The target is an acylphosphatase from Gemmataceae.

Target sequence: MAKVVYYSGHVQGVGFRATTAWIARTHPQIRGWVRNLSDGRVELLADGESSAIETFLADVRERMADHITAEETFEREPDQALTGFRIAH

Starting minibinder sequence: ETLDPAEVRRELFKLIKIVDARDAEGFSRFIDEKRQWVKDSGLPQNEKDFVDNFLDILAAWVEEAGGMSIDEVVRILKSMIYGFMQ

Folding the sequences together gives this model.
Amino acid sequence: MAKVVYYSGHVQGVGFRATTAWIARTHPQIRGWVRNLSDGRVELLADGESSAIETFLADVRERMADHITAEETFEREPDQALTGFRIAH
Amino acid sequence: ETLDPAEVRRELFKLIKIVDARDAEGFSRFIDEKRQWVKDSGLPQNEKDFVDNFLDILAAWVEEAGGMSIDEVVRILKSMIYGFMQ
């Protein structure tokens, strides 16, 4: 499955993308990407097994908790063309 | 061809020195040089992607951490670099 999360708060200019990609290195079962949105939010797509996605998102949330004021999560169709986790632009 | 651990460590120690010096131009040149080196190498694609992914993380950290003190940026960069050596 896949989930997309939109993070609001002081989330740009604080290393959110780099931190997320670094965390993803310890979650090799997760595919996806993270990018900055022009409206000031961060968009994170996580593709994998549901429990693996939740574990990954919990780590991101824990590390970035001081910067996040809101998050919105939506389900998405799996993208079997994804092969790893990367920073998107 | 495959990544040589001794060569990787030597290059990462060079990067540590650049980061310690707060040398932003040197950092950018190092990243650009390594991206070109990866492109020109005969490494398997998975190893090229591994190195490019690491370079992407470091570059994004510097680009995105402008709201942090330079000392904190440097500390976390070094932690990432040392973690990659492990």

All structures and binding effects described here were computed with a model, not measured.

## Step 1: Ala65

Alanine 65 to leucine enlarged a binder loop residue that only grazed the target's Gly13. With this substitution applied, predicted binding was reduced, and the parent sequence was kept. No reliable pose emerged, so crowding at the loop was only a possible explanation.

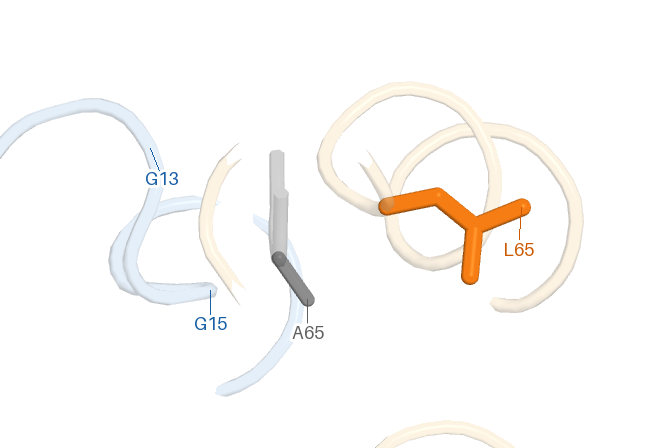
Alanine 65 to leucine, with the old side chain gray, the new one orange, and target Gly13 and Gly15 blue. Each close-up shows one of several predicted models, with close polar atoms joined by dashes; the text follows the consensus of the predictions, so the two can differ.

## Step 2: Glu64

Glutamate 64 to threonine replaced a residue in binder helix 3 that hydrogen-bonded to the target backbone from Val14 to Arg17 and formed a salt bridge with Arg17. Relative to the parent sequence, it seemed to strongly disfavor modelled complex formation and was dropped. The variant could not be placed confidently, but losing the carboxylate probably mattered.

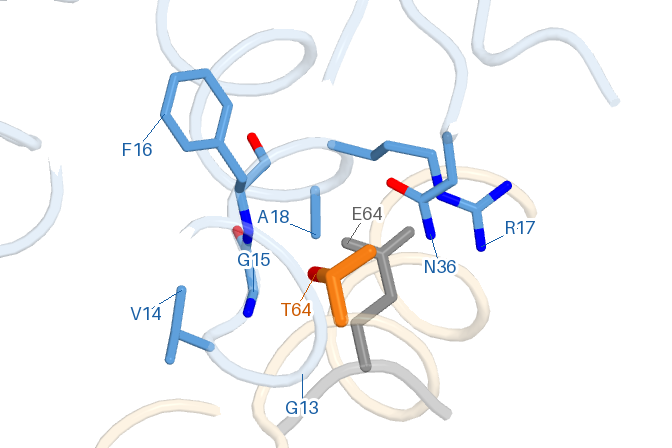
Glutamate 64 to threonine, laid onto the earlier pose, with target Gly13 through Ala18.

## Step 3: Gly67

Glycine 67 to glutamine added a side chain where the binder's loop made a backbone hydrogen bond with target Gly13. Computationally, this variant bound comparably to the parent sequence, which was retained. The bond persisted, presumably because it required only main-chain atoms.

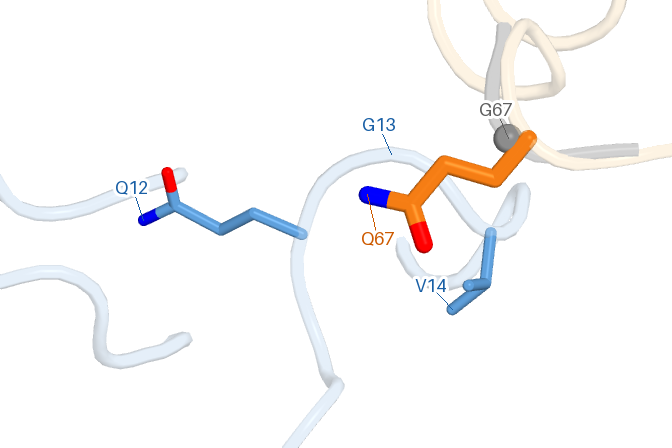
Glycine 67 to glutamine, with target Gln12, Gly13 and Val14.

## Step 4: Asn53

Asparagine 53 to histidine changed a helix 3 residue hydrogen-bonded to the backbone of target Phe85. When it was introduced, predicted binding weakened, so asparagine stayed. The pose was uncertain, though a rigid ring may have been unable to reproduce the amide's bonding geometry.

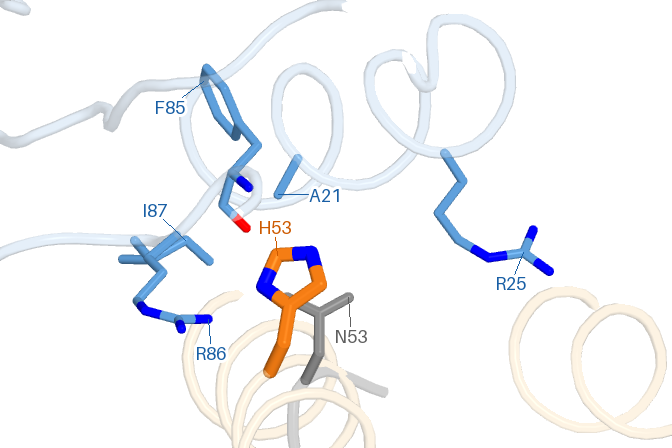
Asparagine 53 to histidine, with target Arg25, Phe85 and Ile87.

## Step 5: Glu64

Glutamate 64 to tyrosine exchanged the acidic partner of target Arg17 for an aromatic ring. Applied to this binder, it was predicted to be detrimental and was discarded. There was no dependable pose to inspect, but tyrosine's lack of charge was a likely cause.

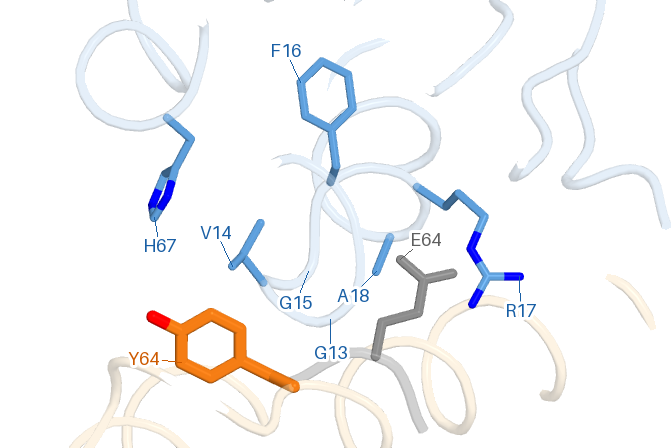
Glutamate 64 to tyrosine, with target Gly13 through Ala18 and His67.

## Step 6: Met80

Methionine 80 to glutamine put a polar group where binder helix 4 rested against target Trp22. With this change, computed binding was roughly maintained, and methionine stayed. Glutamine still lay against Trp22, suggesting that a neutral, unbranched chain of similar length could serve, although binder Ile57 and Glu64 lost some of their earlier contacts.

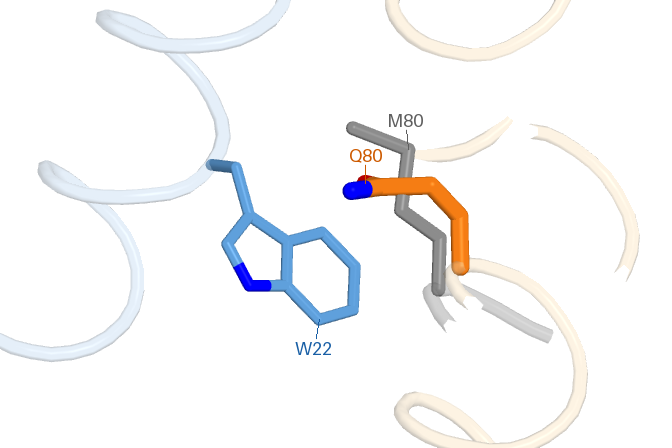
Methionine 80 to glutamine, with target Trp22.

## Step 7: Glu64 and Gly66

Glutamate 64 to tryptophan came with glycine 66 to leucine, altering both the partner of target Arg17 and a binder loop residue that brushed target Gly13. Relative to the parent sequence, the pair seemed to disfavor the modelled complex and was dropped. No trustworthy pose resulted, and the effects of lost charge and added bulk could not be separated.

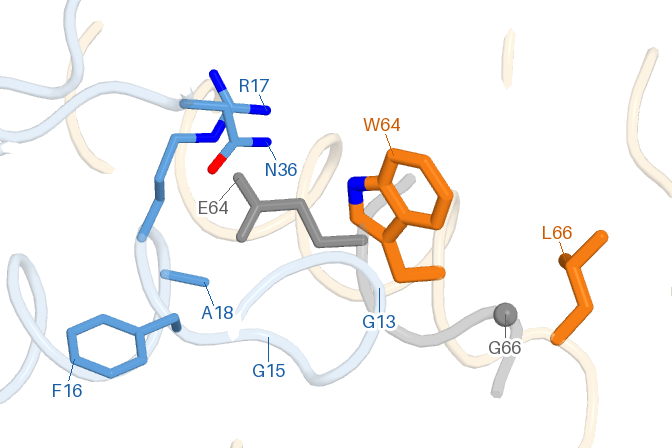
Glutamate 64 to tryptophan and glycine 66 to leucine, laid onto the earlier pose, with target Gly13, Arg17 and Asn36.

## Step 8: Glu64 and Ala65

Glutamate 64 to aspartate shortened the acid facing target Arg17, while alanine 65 to serine added a hydroxyl near target Gly13. Computationally, the binder carrying both bound more favorably, and it became the parent sequence.

Asp64 kept the salt bridge and the main-chain bonds to target Val14 and Gly15, trading those to the backbone of Phe16 and Arg17 for one to target Asn36. Ser65 remained peripheral. Binder Ile57, Ala60 and Met68 gained packing against target Ala18, Ile87 and Val14, respectively. The shorter acid may have let the helix sit closer, but neither substitution was tested alone.

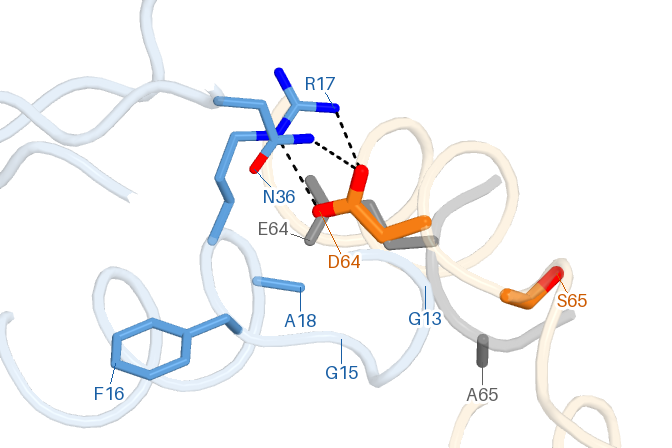
Glutamate 64 to aspartate and alanine 65 to serine, with target Gly13, Arg17 and Asn36.

## Step 9: Met80

Methionine 80 to leucine placed a branched side chain at the contact with target Trp22. When it entered the parent sequence, predicted binding weakened, and it was not kept. Leucine still touched Trp22, so the contacts did not explain the loss. Perhaps an unbranched chain followed the indole surface better.

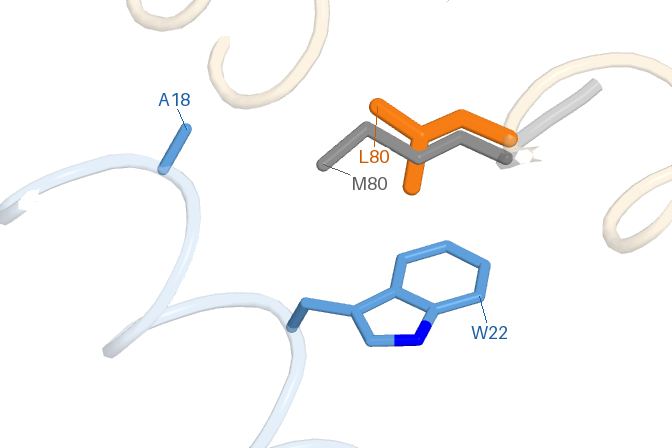
Methionine 80 to leucine, with target Ala18 and Trp22.

## Step 10: Asp64

Aspartate 64 to serine removed the carboxylate engaging target Arg17 and Asn36. This was predicted to harm binding, so aspartate stayed. Serine preserved the main-chain bonds to target Val14 and Gly15 but lost both other partners, and binder Glu63 also lost its salt bridge to Arg17. The acid apparently supplied something that backbone pairing could not.

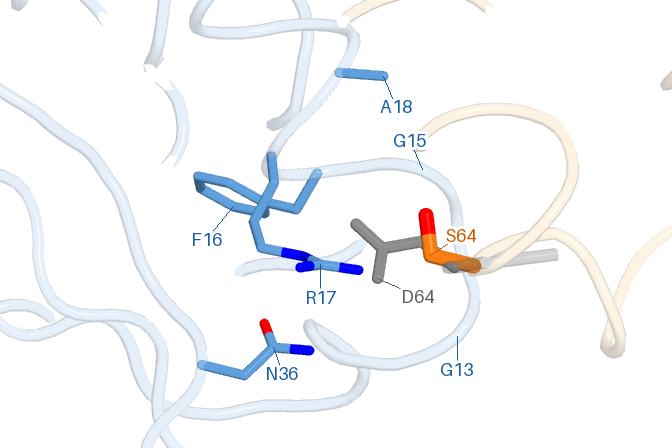
Aspartate 64 to serine, with target Gly15, Arg17 and Asn36.

## Step 11: Ile57

Isoleucine 57 to methionine altered a helix 3 residue nestled among target Ala18, Ala21, Trp22 and Arg25. With it applied, expected binding fell sharply, and isoleucine was retained. The model found no convincing pose. Plausibly, the compact, branched isoleucine filled this hollow in a way that a longer, flexible chain could not.

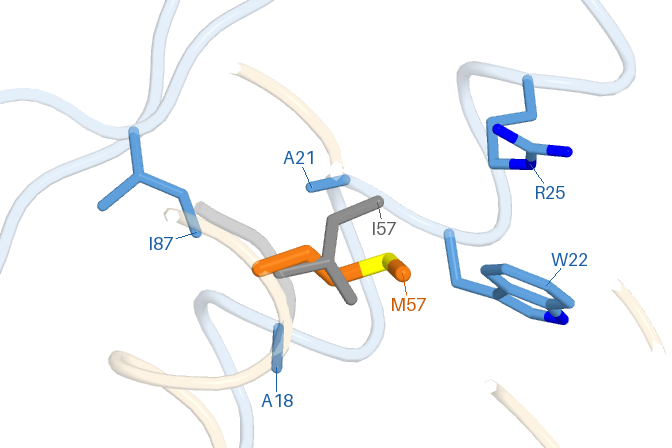
Isoleucine 57 to methionine, with target Ala18, Ala21, Trp22 and Arg25.

## Step 12: Trp61

Tryptophan 61 to glycine removed a large helix 3 side chain lying against target Gly15 and Ala18. Relative to the parent sequence, it seemed to favor complex formation in the model and was carried forward. Glycine scarcely reached Ala18, but binder Met80 now packed there. The indole may have held the surfaces apart, and removing it could have outweighed glycine's usual cost in a helix.

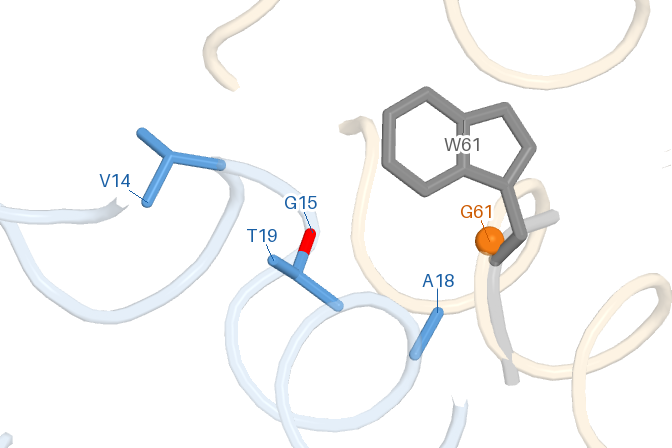
Tryptophan 61 to glycine, with target Val14, Gly15, Ala18 and Thr19.

## Step 13: Ile76

Isoleucine 76 to methionine changed a helix 4 residue that had no consistent contact with the target. Computationally, this variant bound better than the parent sequence and replaced it. Methionine just reached target Gly15 and Thr19, perhaps using space vacated by binder Trp61, though such light contacts hardly accounted for the gain.

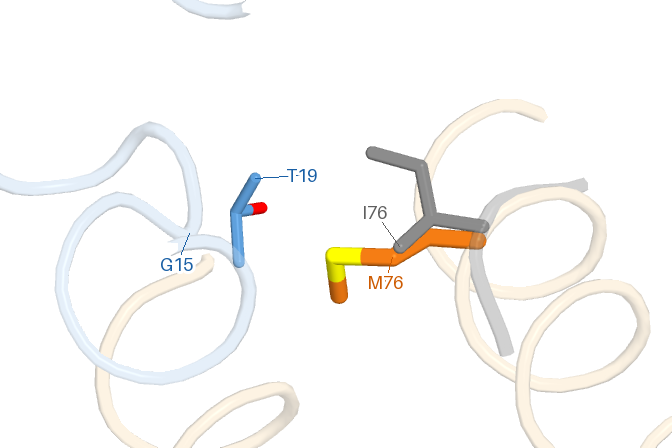
Isoleucine 76 to methionine, with target Gly15 and Thr19.

## Step 14: Phe50

Phenylalanine 50 to serine replaced a helix 3 ring that leaned on target Arg25. When it was introduced, predicted binding improved, and serine was adopted. Ser50 hydrogen-bonded to Arg25 through both backbone and side chain. Oxygen acceptors probably suited the guanidinium group better than the ring had.

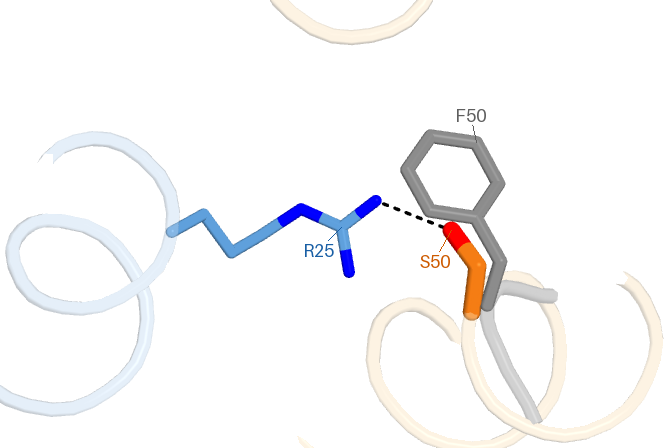
Phenylalanine 50 to serine, with target Arg25.

## Step 15: Met80

Methionine 80 to arginine put a positive charge on a residue now touching target Ala18 and Trp22. It was predicted to be severely detrimental and was rejected. Arginine kept the Trp22 contact but lost Ala18 and lay near target Arg25, suggesting charge repulsion on top of poorer packing.

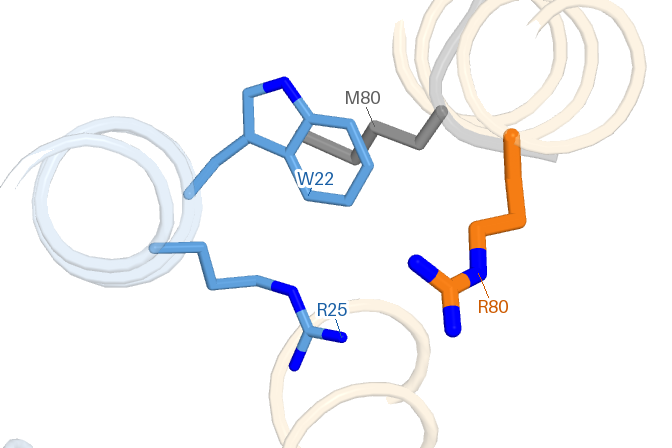
Methionine 80 to arginine, with the old binder laid onto the new pose beside target Trp22 and Arg25.

## Step 16: Phe84

Phenylalanine 84 to glutamine removed a helix 4 ring packed against target Arg25. With this substitution, computed binding was greatly reduced, so phenylalanine stayed. Glutamine made no lasting target contact, binder Ala60 left target Ile87, and binder Asp64 lost its main-chain pairing with target Val14 and Gly15. The ring may therefore have helped seat the whole binder.

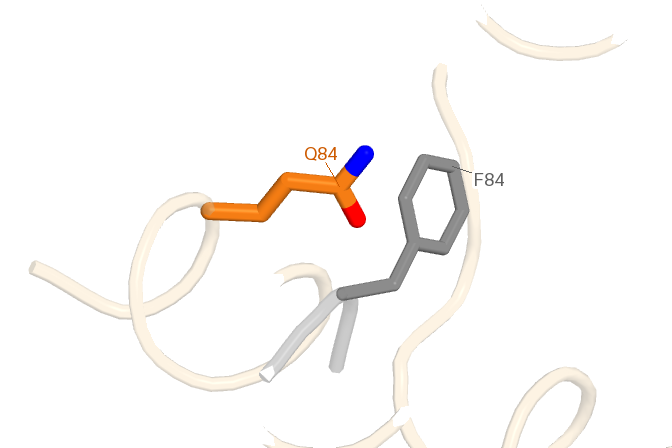
Phenylalanine 84 to glutamine, with the old binder laid onto the new pose and no target residue near enough to draw.

## Step 17: Gly67

Glycine 67 to tyrosine added a ring to the loop residue bonded to the backbone of target Gly13. Relative to the parent sequence, it seemed to leave modelled complex formation essentially unaffected and was not adopted. Tyrosine kept the bond and rested on Gly13, which also gained hydrogen bonds with binder Asp64 and Gly66. Why these additions brought no clear benefit was not evident.

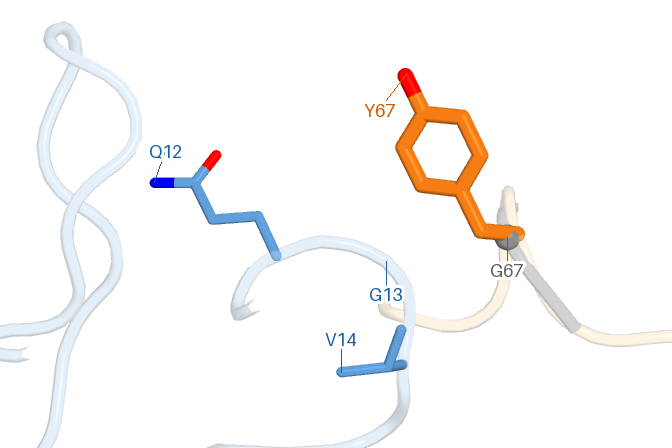
Glycine 67 to tyrosine, with target Gln12, Gly13 and Val14.

## What the predictions favored

The best design arose in step 14 and was predicted to bind far better than the start, with a confidently modelled interface. It carried phenylalanine 50 to serine, tryptophan 61 to glycine, glutamate 64 to aspartate, alanine 65 to serine and isoleucine 76 to methionine.

Final sequence: ETLDPAEVRRELFKLIKIVDARDAEGFSRFIDEKRQWVKDSGLPQNEKDSVDNFLDILAAGVEDSGGMSIDEVVRMLKSMIYGFMQ

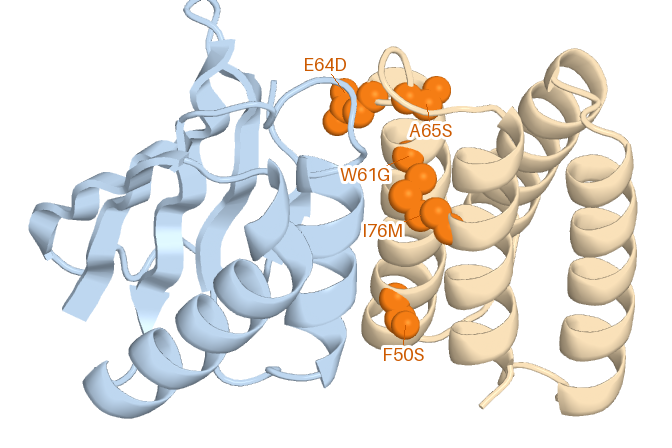
The final complex, with the target pale blue, the binder pale orange, and side chains that differ from the start as orange spheres.

At one end of the site, the predictions favored an acid at binder position 64, with aspartate engaging target Arg17 and Asn36 while its backbone paired with Val14 and Gly15. Binder Glu63, Gly67 and Met68 added contacts around it. At the other end, around target Trp22 and Arg25, they favored a binder surface with branched Ile57, aromatic Phe84 and a neutral, unbranched residue at 80, alongside the untested Phe54. Small polar side chains suited the edge, where binder Ser50 and Asn53 bonded to target Arg25, and Asn53 also to the backbone of target Phe85. Between these regions, glycine was preferred to tryptophan at binder position 61, and methionine to isoleucine at 76.

The predictions argued against removing the binder's charge at 64 or its ring at 84, and against histidine at 53, methionine at 57, leucine at 65 or 80, and a positive charge at 80, close to the target's Arg25.